A binder for this site has to solve two problems at once. The target presents a mostly helical face rich in acidic side chains, which favors positive charge and hydrogen-bonding groups. Running through that acidic surface is a greasy strip of leucine, methionine, phenylalanine and alanine, which favors snug, nonpolar contact. A few arginines are mixed in, so a binder that is simply positive everywhere will meet repulsion too.

The target is a DUF2795 domain-containing protein from Mycobacterium, and the binder is a nanobody. Everything here, structures and outcomes alike, is computed rather than measured, so real binding could turn out differently. Each mutant is built on the incumbent, meaning the best design so far, and replaces it only when predicted to bind better. Numbering simply counts along each chain as shown.

Target: MTDEEEIELERVLSAISYPCDKAELLRRARADSTDDEVLSRLELLPDRVYEGADEALMFADDSERYQSGDPLT

Starting nanobody: QVQLQESGGGLVQAGGSLRLSCAASAAIFRLYNLGWYRQAPGKERAAAAAAFTSGGTVAADSVKGRFTISRDNAKNTVYLQMNSLKPEDTAVYYCAARRPLRLRWSYWGQGTQVTVSS

Modelled complex:
Amino acid sequence: MTDEEEIELERVLSAISYPCDKAELLRRARADSTDDEVLSRLELLPDRVYEGADEALMFADDSERYQSGDPLT
Amino acid sequence: QVQLQESGGGLVQAGGSLRLSCAASAAIFRLYNLGWYRQAPGKERAAAAAAFTSGGTVAADSVKGRFTISRDNAKNTVYLQMNSLKPEDTAVYYCAARRPLRLRWSYWGQGTQVTVSS
């Protein structure tokens, strides 16, 4: 994910009204953004009710982004 | 200059408990979301739990009901209480700090080993 895509993901998730389940989160995100990488990442979110943007960002930033066992570089 | 310092790891039998501590600087503790990640051998690092500046907390589904995150404002320390430990909880546990509404984690601790024997 590029820096621009990360900024877009942050913007999209910050604009959502919480609490919000995954289906509603995706509906709102698709209405707000056309960035395919951002939307594809949100489709991978766990199926749960999100209580705020920081929770959604945590799950959107799946463990795969910290792969290799090293702290973030 | 150490920004986050984990402690409390060790060897424990399955079904046992441990409490991990993450001491943060006063500025980080006050202004940042604080979380725990873990990395098991041969696996990718995964989120375990977080405490947000909003006052909310979250735990990953795999540890929900067993792990509880809490804060000690007097000590600028976040705790991870781990109960009903299983061998699959064996991992290096990392404390991390992230500004609200950001994707990237700004600070990481060195990690503390938790080993759960059967």

In the starting model, the binder's Leu103 sits in the greasy strip among target Leu9, Leu57 and the aliphatic parts of their neighbors. Binder Arg104 pairs with target Asp3 and Glu6, Asn33 hydrogen-bonds to target Asp54, and Ala47, Ala50 and Val58 line up against target Met58.

### Mutant 1: Phe52Tyr/Leu101Phe

The combined effect of Phe52Tyr in CDR2 and Leu101Phe in CDR3 on binding, judged against the incumbent, is predicted to be a large reduction. The incumbent stays. Phe52 packs against target Asp54 and Glu55, while Leu101 hydrogen-bonds to Asp54 through its backbone. With both substitutions the model no longer settles on a reliable placement. The bulkier ring at 101 may disturb that backbone contact, but the pair can't be separated here.

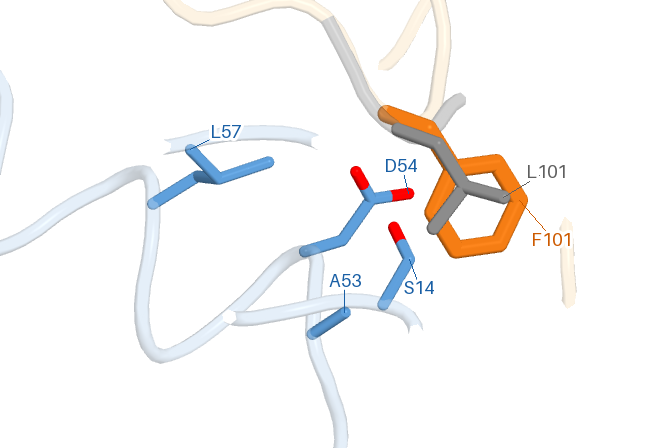
Leu101Phe beside target Ser14, Ala53, Asp54 and Leu57, with the old side chain in gray, the new one in orange and the target's residues in blue. The close-ups each come from a single predicted structure, whose polar contacts are dashed; the text follows the consensus of the predictions, so the two can differ.

### Mutant 2: Arg98Phe

Predicted consequence of Arg98Phe, in CDR3: much weaker binding. The incumbent is kept. Arg98 hydrogen-bonds to the backbone of target Asp54 and rests against target Leu57. Phenylalanine could in principle still touch the leucine, but it cannot make the side-chain hydrogen bond, and that loss is a plausible reason for the collapse. No trustworthy docked arrangement comes out of the model.

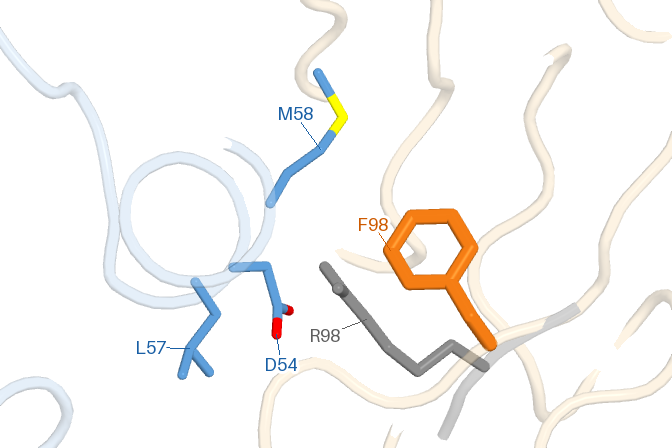
Arg98Phe laid onto the earlier design's pose, near target Asp54, Leu57 and Met58.

### Mutant 3: Ala50Gly/Arg102Lys

Predicted binding verdict, Ala50Gly (CDR2) with Arg102Lys (CDR3) in the binder: steady. The incumbent remains. Ala50 packs on target Met58, and glycine, with no side chain, gives up most of that touch, though binder Phe52 now reaches Met58. Arg102 makes only marginal contact to begin with, while Lys102 forms a salt bridge with target Glu10. These gains and losses may roughly cancel, but the pair doesn't show what either substitution does alone.

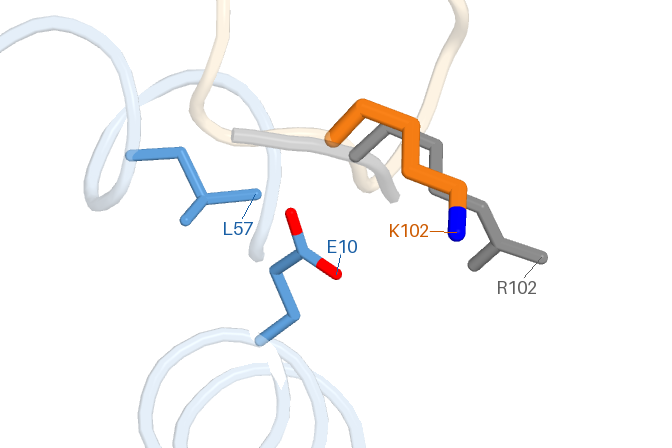
Arg102Lys with target Glu10 and Leu57.

### Mutant 4: Val58Arg

In the Val58Arg variant, a CDR2 change, the bond with the target is predicted to be far weaker than in the incumbent, which stays in place. Val58 nestles against target Glu55, Met58 and Phe59. Arg58 does gain a salt bridge with Glu55, but it also sits near the like-charged target Arg48. The whole pose shifts, costing binder Ala47 its contact with Met58 and binder Asp61 its salt bridge with Arg48. A long, charged side chain probably fits poorly where a small, greasy one was.

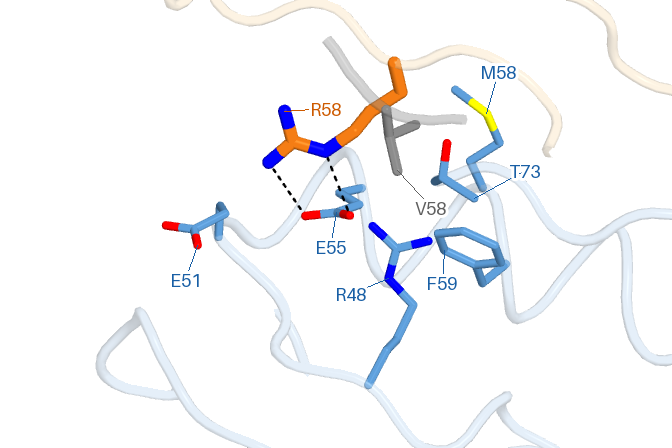
Val58Arg with target Arg48, Glu51, Glu55, Met58, Phe59 and Thr73.

### Mutant 5: Phe52Tyr

Interface score for Phe52Tyr against the target: likely worse than that of the incumbent, which is retained. This is the CDR2 half of the first mutant, tested alone. Tyr52 keeps the packing on target Asp54 and Glu55 and even adds a hydrogen bond to the backbone of Glu55, so the contacts don't explain the loss. The drop is smaller than for the original pair, which suggests that Leu101Phe added to the damage there.

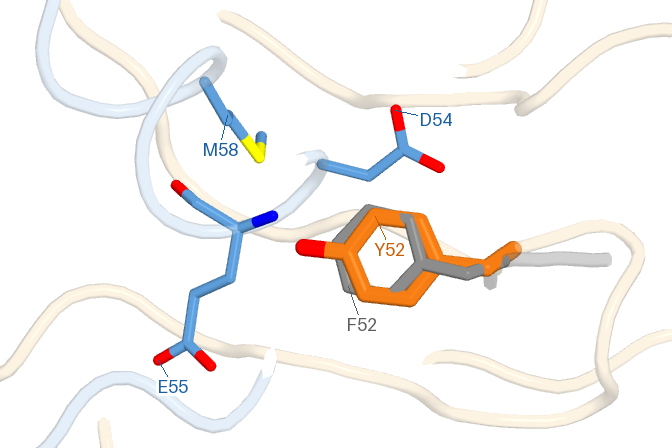
Phe52Tyr with target Asp54, Glu55 and Met58.

### Mutant 6: Phe52Leu/Arg98Phe

Once Phe52Leu (CDR2) and Arg98Phe (CDR3) are introduced, the binder is predicted to become a much weaker one. The incumbent holds. Leu52 replaces the aromatic ring that packs on target Asp54 and Glu55, and Phe98 again removes the hydrogen bond to the Asp54 backbone. The model finds no dependable pose. Since Arg98Phe does comparable harm by itself, this pair says little about leucine at 52.

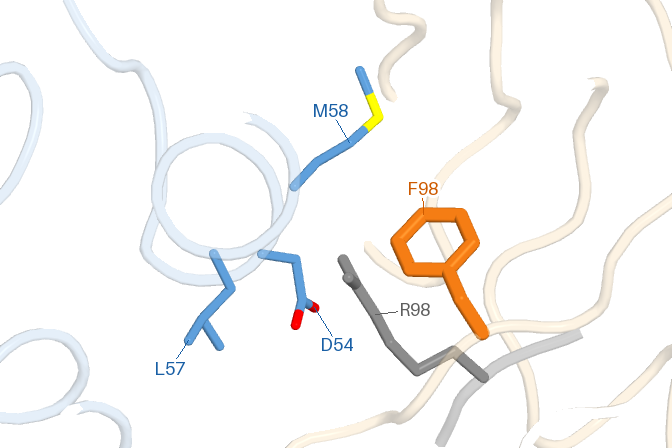
Arg98Phe laid onto the earlier design's pose, near target Asp54, Leu57 and Met58.

### Mutant 7: Gly56Arg/Arg98Gln

The effect of Gly56Arg (CDR2) and Arg98Gln (CDR3) on binding, judged against the incumbent, is predicted to be an improvement. This mutant becomes the new incumbent. Gly56 has no steady contact with the target, whereas Arg56 packs on target Glu51 and forms a salt bridge with Glu55. Gln98 gives up the old hydrogen bond and grazes only Asp54. Binder Leu103 also picks up target Ala60, and Trp105 picks up Met58. Placing positive charge beside two glutamates is a likely benefit, but the two substitutions were not tested separately.

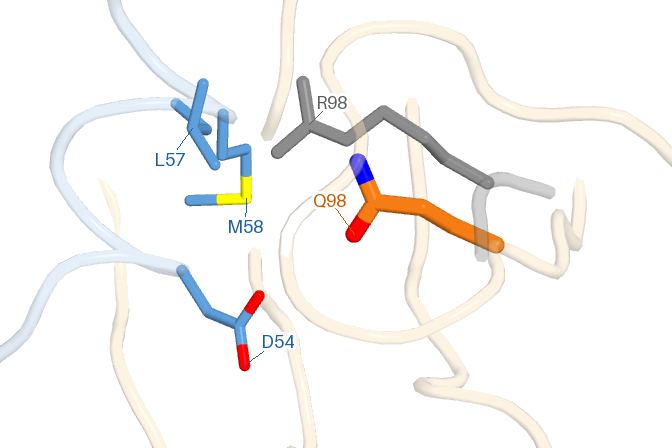
Arg98Gln with target Asp54, Leu57 and Met58.

### Mutant 8: Leu103His

Predicted consequence of Leu103His, in CDR3: greatly weakened binding. The incumbent stands. Leu103 fills the greasy strip, touching target Leu9, Leu57 and Ala60 along with Glu6, Glu10 and Asp61. His103 keeps the backbone hydrogen bond to Glu10 and adds a side-chain one to Glu6, yet loses its packing on Glu10 and Asp61. A more polar ring is probably a poor substitute for leucine in such a nonpolar spot.

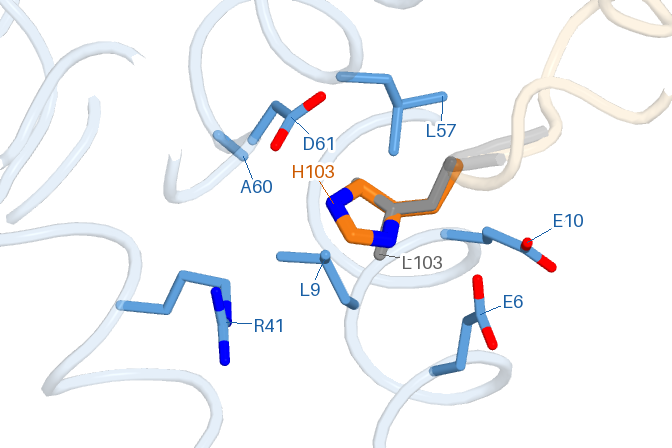
Leu103His with target Glu6, Leu9, Glu10, Arg41, Leu57, Ala60 and Asp61.

### Mutant 9: Leu103Ile/Arg104Pro

Predicted binding verdict, Leu103Ile/Arg104Pro in the binder's CDR3: much worsened. The incumbent carries on. Ile103 is still greasy but shaped differently from leucine. Pro104 removes the positive charge that forms a salt bridge with target Glu6. Losing that charge on an acidic surface is a reasonable suspect, though the paired design leaves the blame shared. The predicted complex has no reliable pose to inspect.

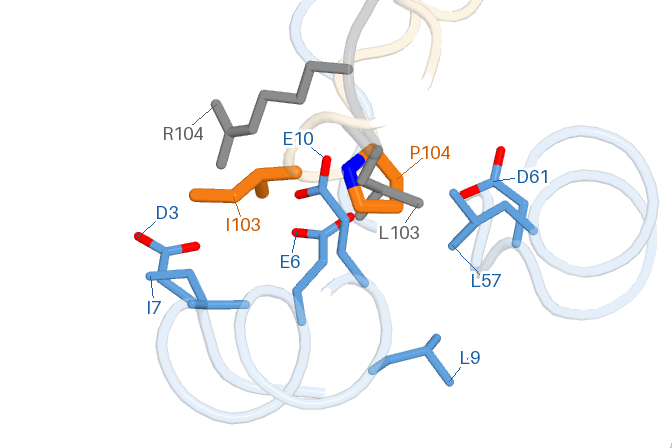
Leu103Ile/Arg104Pro with target Asp3, Glu6, Ile7, Leu9, Glu10, Leu57 and Asp61.

### Mutant 10: Phe52Lys

In the Phe52Lys variant, the bond with the target is predicted to be far weaker than in the incumbent, which is kept. On paper, a lysine in CDR2 facing target Asp54 and Glu55 looks sensible. But Phe52 packs its ring against those residues, and lysine has no ring to offer. The likely lesson is that opposite charge doesn't replace aromatic bulk here. The model gives no settled pose for the mutant.

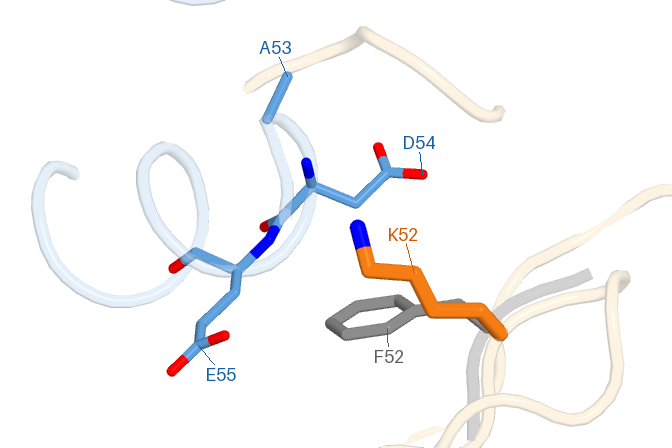
Phe52Lys laid onto the earlier design's pose, near target Ala53, Asp54 and Glu55.

### Mutant 11: Arg102Lys

Interface score for Arg102Lys against the target: likely equal to that of the incumbent, which stays unchanged. Here the CDR3 substitution is tested alone. Arg102 only brushes target Glu10, Asp54 and Leu57, and Lys102 makes a salt bridge with Glu10. Both side chains are positive, which may be why the swap matters so little.

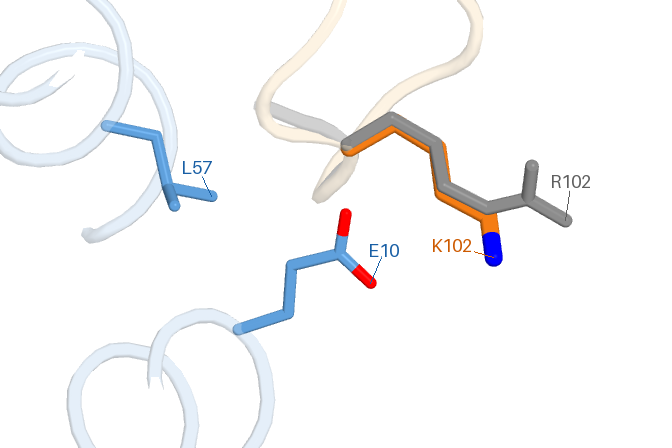
Arg102Lys with target Glu10 and Leu57.

### Mutant 12: Ala50Gly

Once Ala50Gly is introduced in CDR2, the binder is predicted to become a tighter one, and it takes over as the incumbent. Ala50 packs on target Met58, and Gly50 barely reaches it. In exchange, binder Tyr37 and Phe52 both pack on Met58. Removing a methyl group may make room for these larger aromatic side chains to share the methionine.

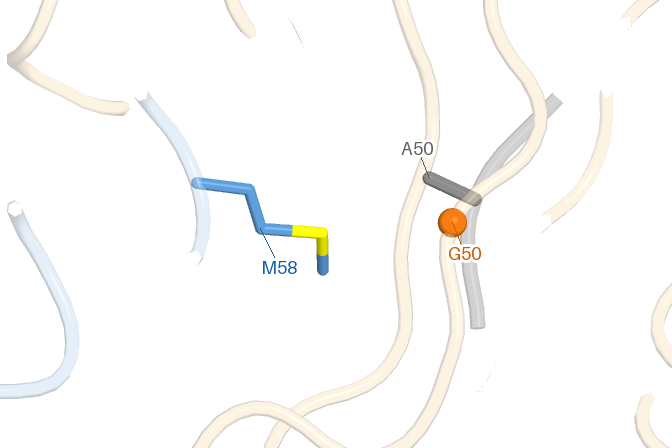
Ala50Gly with target Met58.

### Mutant 13: Arg30Glu

The effect of Arg30Glu on binding, judged against the incumbent, is predicted to be neutral. The incumbent is not replaced. Position 30, in CDR1, has no steady contact with the target before or after the substitution. Even a full charge reversal there probably sits too far from the interface to matter.

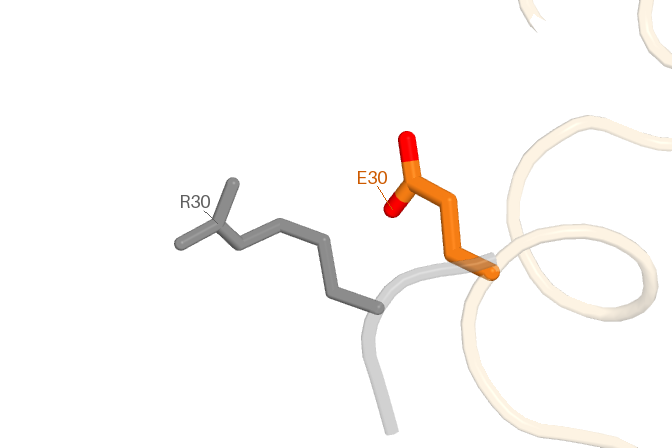
Arg30Glu, with no target residue close enough to be drawn.

### Mutant 14: Asn33Asp

Predicted consequence of Asn33Asp, in CDR1: severely weakened binding. The incumbent is retained. Asn33 hydrogen-bonds to target Asp54. Asp33 is nearly the same size but negatively charged, so it probably repels that aspartate, and the contact all but vanishes. The pose shifts: binder Arg56 gains a salt bridge with Asp54, but Leu101 loses its backbone hydrogen bond there and Leu103 loses target Ala60.

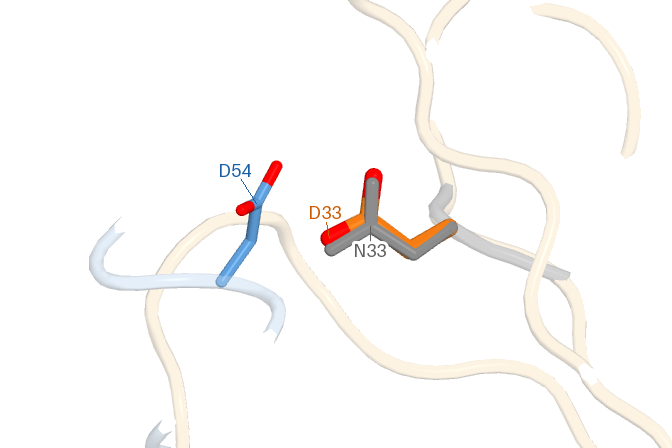
Asn33Asp with target Asp54, the old binder laid onto the new pose.

### Mutant 15: Leu34Met

Predicted binding verdict, Leu34Met in the binder: improved. This mutant becomes the incumbent. Position 34 lies in CDR1, but neither leucine nor methionine there has a steady contact with the target. The contacts therefore don't explain the gain. An indirect effect on the binder's own packing is possible, but nothing here demonstrates it.

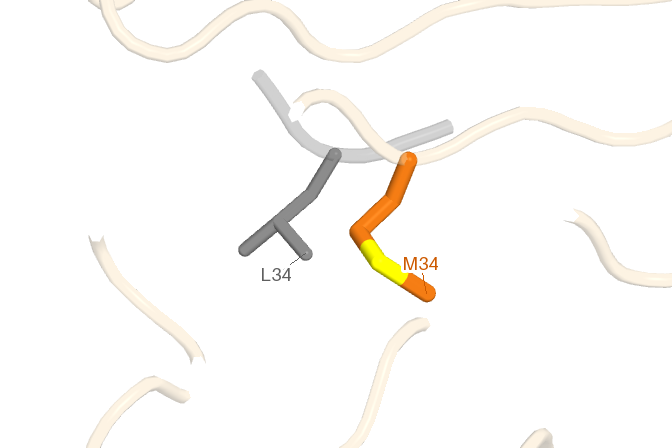
Leu34Met, with no target residue close enough to be drawn.

### Mutant 16: Trp105Ala

In the Trp105Ala variant, the bond with the target is predicted to be far weaker than in the incumbent, which remains. Trp105, in CDR3, packs on target Met58, and alanine is too small to keep that contact. Binder Tyr37 also loses its hydrogen bond to target Asp61, and Arg104 its salt bridge with Asp3. New salt bridges from binder Glu44 to target Arg65 and from binder Arg56 to target Glu55 evidently don't compensate in the prediction. Lost aromatic bulk is the likely root.

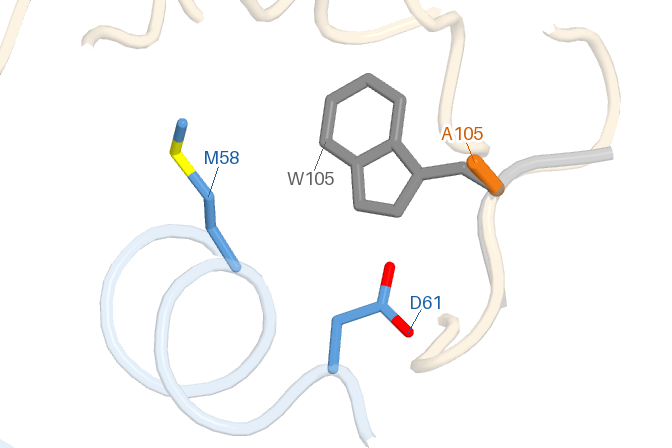
Trp105Ala with target Met58 and Asp61.

### Mutant 17: Asn33Leu

Interface score for Asn33Leu against the target: likely far worse than that of the incumbent, which stays. Leucine in CDR1 is similar in size to asparagine but cannot hydrogen-bond through its side chain, so the link to target Asp54 has no replacement. That probably matters, although without a dependable pose the new surroundings can't be read.

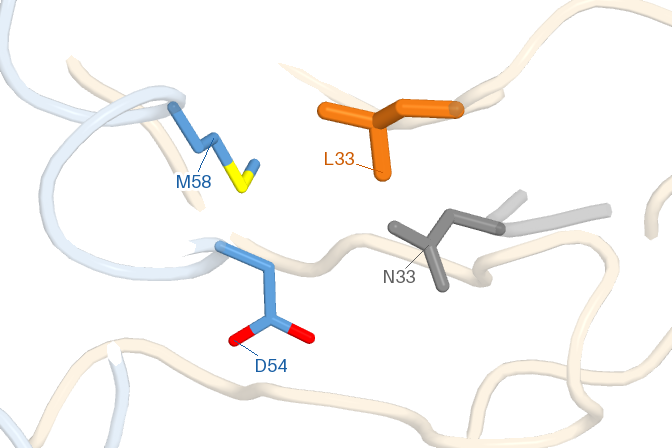
Asn33Leu with target Asp54 and Met58.

### Mutant 18: Gly50Asp/Arg102Lys

Once Gly50Asp (CDR2) and Arg102Lys (CDR3) are introduced, the binder is predicted to become a much weaker one. The incumbent is unchanged. Gly50 lies lightly by target Met58, and Arg102 now forms a salt bridge with target Glu10. Because Arg102Lys is neutral by itself in an earlier background, suspicion falls on Asp50, which puts a negative charge near a greasy methionine. No convincing pose emerges to confirm it.

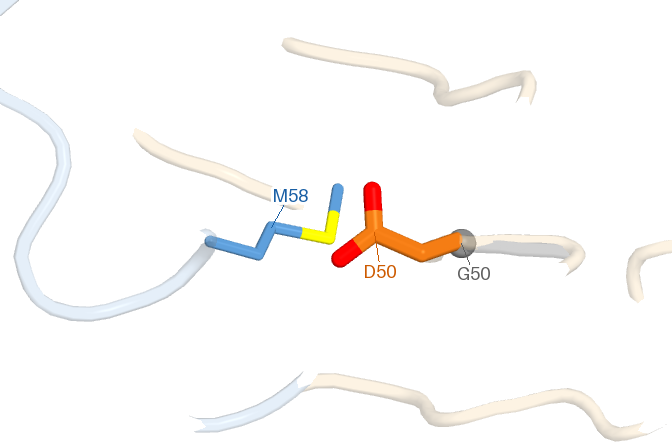
Gly50Asp laid onto the earlier design's pose, near target Met58.

### Mutant 19: Val58Leu

The effect of Val58Leu on binding, judged against the incumbent, is predicted to be a reduction, milder than for arginine at the same CDR2 position. The incumbent keeps its place. Val58 packs on target Glu55, while Leu58 touches Glu55, Met58 and Phe59. More contact with a weaker prediction means the contacts don't account for the result. The extra bulk may simply fit less well.

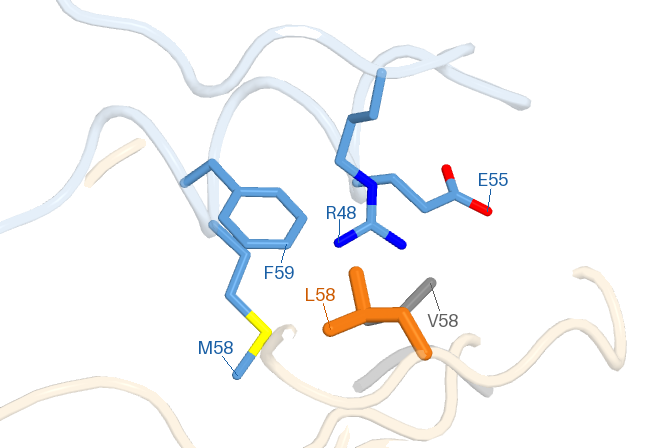
Val58Leu with target Arg48, Glu55, Met58 and Phe59.

### The final design

The overall best is the mutant 15 design, carrying Leu34Met, Ala50Gly, Gly56Arg and Arg98Gln. It is predicted to bind far better than the starting nanobody.

Final nanobody: QVQLQESGGGLVQAGGSLRLSCAASAAIFRLYNMGWYRQAPGKERAAAAGAFTSGRTVAADSVKGRFTISRDNAKNTVYLQMNSLKPEDTAVYYCAAQRPLRLRWSYWGQGTQVTVSS

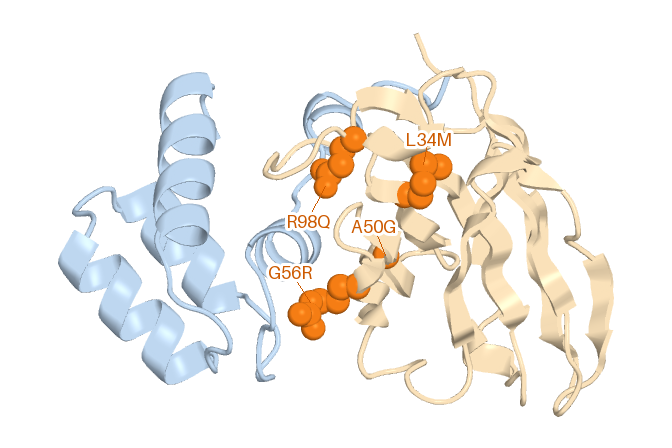
The whole final complex, with the target in pale blue, the binder in pale orange and the side chains that differ from the start as orange spheres.

### What this target wants from a binder

The predictions favor a greasy, aromatic core ringed by well-placed polar groups. Leu103 belongs in the strip formed by target Leu9, Leu57 and Ala60; histidine there fares badly, and isoleucine was tried only alongside a proline. Around target Met58, keep Trp105 and Phe52 as large aromatics. At 52, even tyrosine costs something and lysine costs a great deal. Keep position 50 tiny, with glycine preferred to alanine, and keep valine at 58, where both leucine and arginine lose ground.

Facing target Asp54, position 33 wants a neutral hydrogen-bonding side chain: asparagine serves, while aspartate and leucine do not. Positive charge suits position 102, where arginine and lysine look interchangeable beside target Glu10. It probably suits 104, near Asp3 and Glu6, and 56, near Glu51 and Glu55, though neither was tested alone. At 98, avoid phenylalanine; glutamine is acceptable in the company of Arg56.

Avoid adding negative charge against this acidic face, and avoid trading a packed nonpolar or aromatic side chain for a charged one just because an acid is nearby. Finally, leave room for surprise: Leu34Met helps in the predictions without touching the target at all.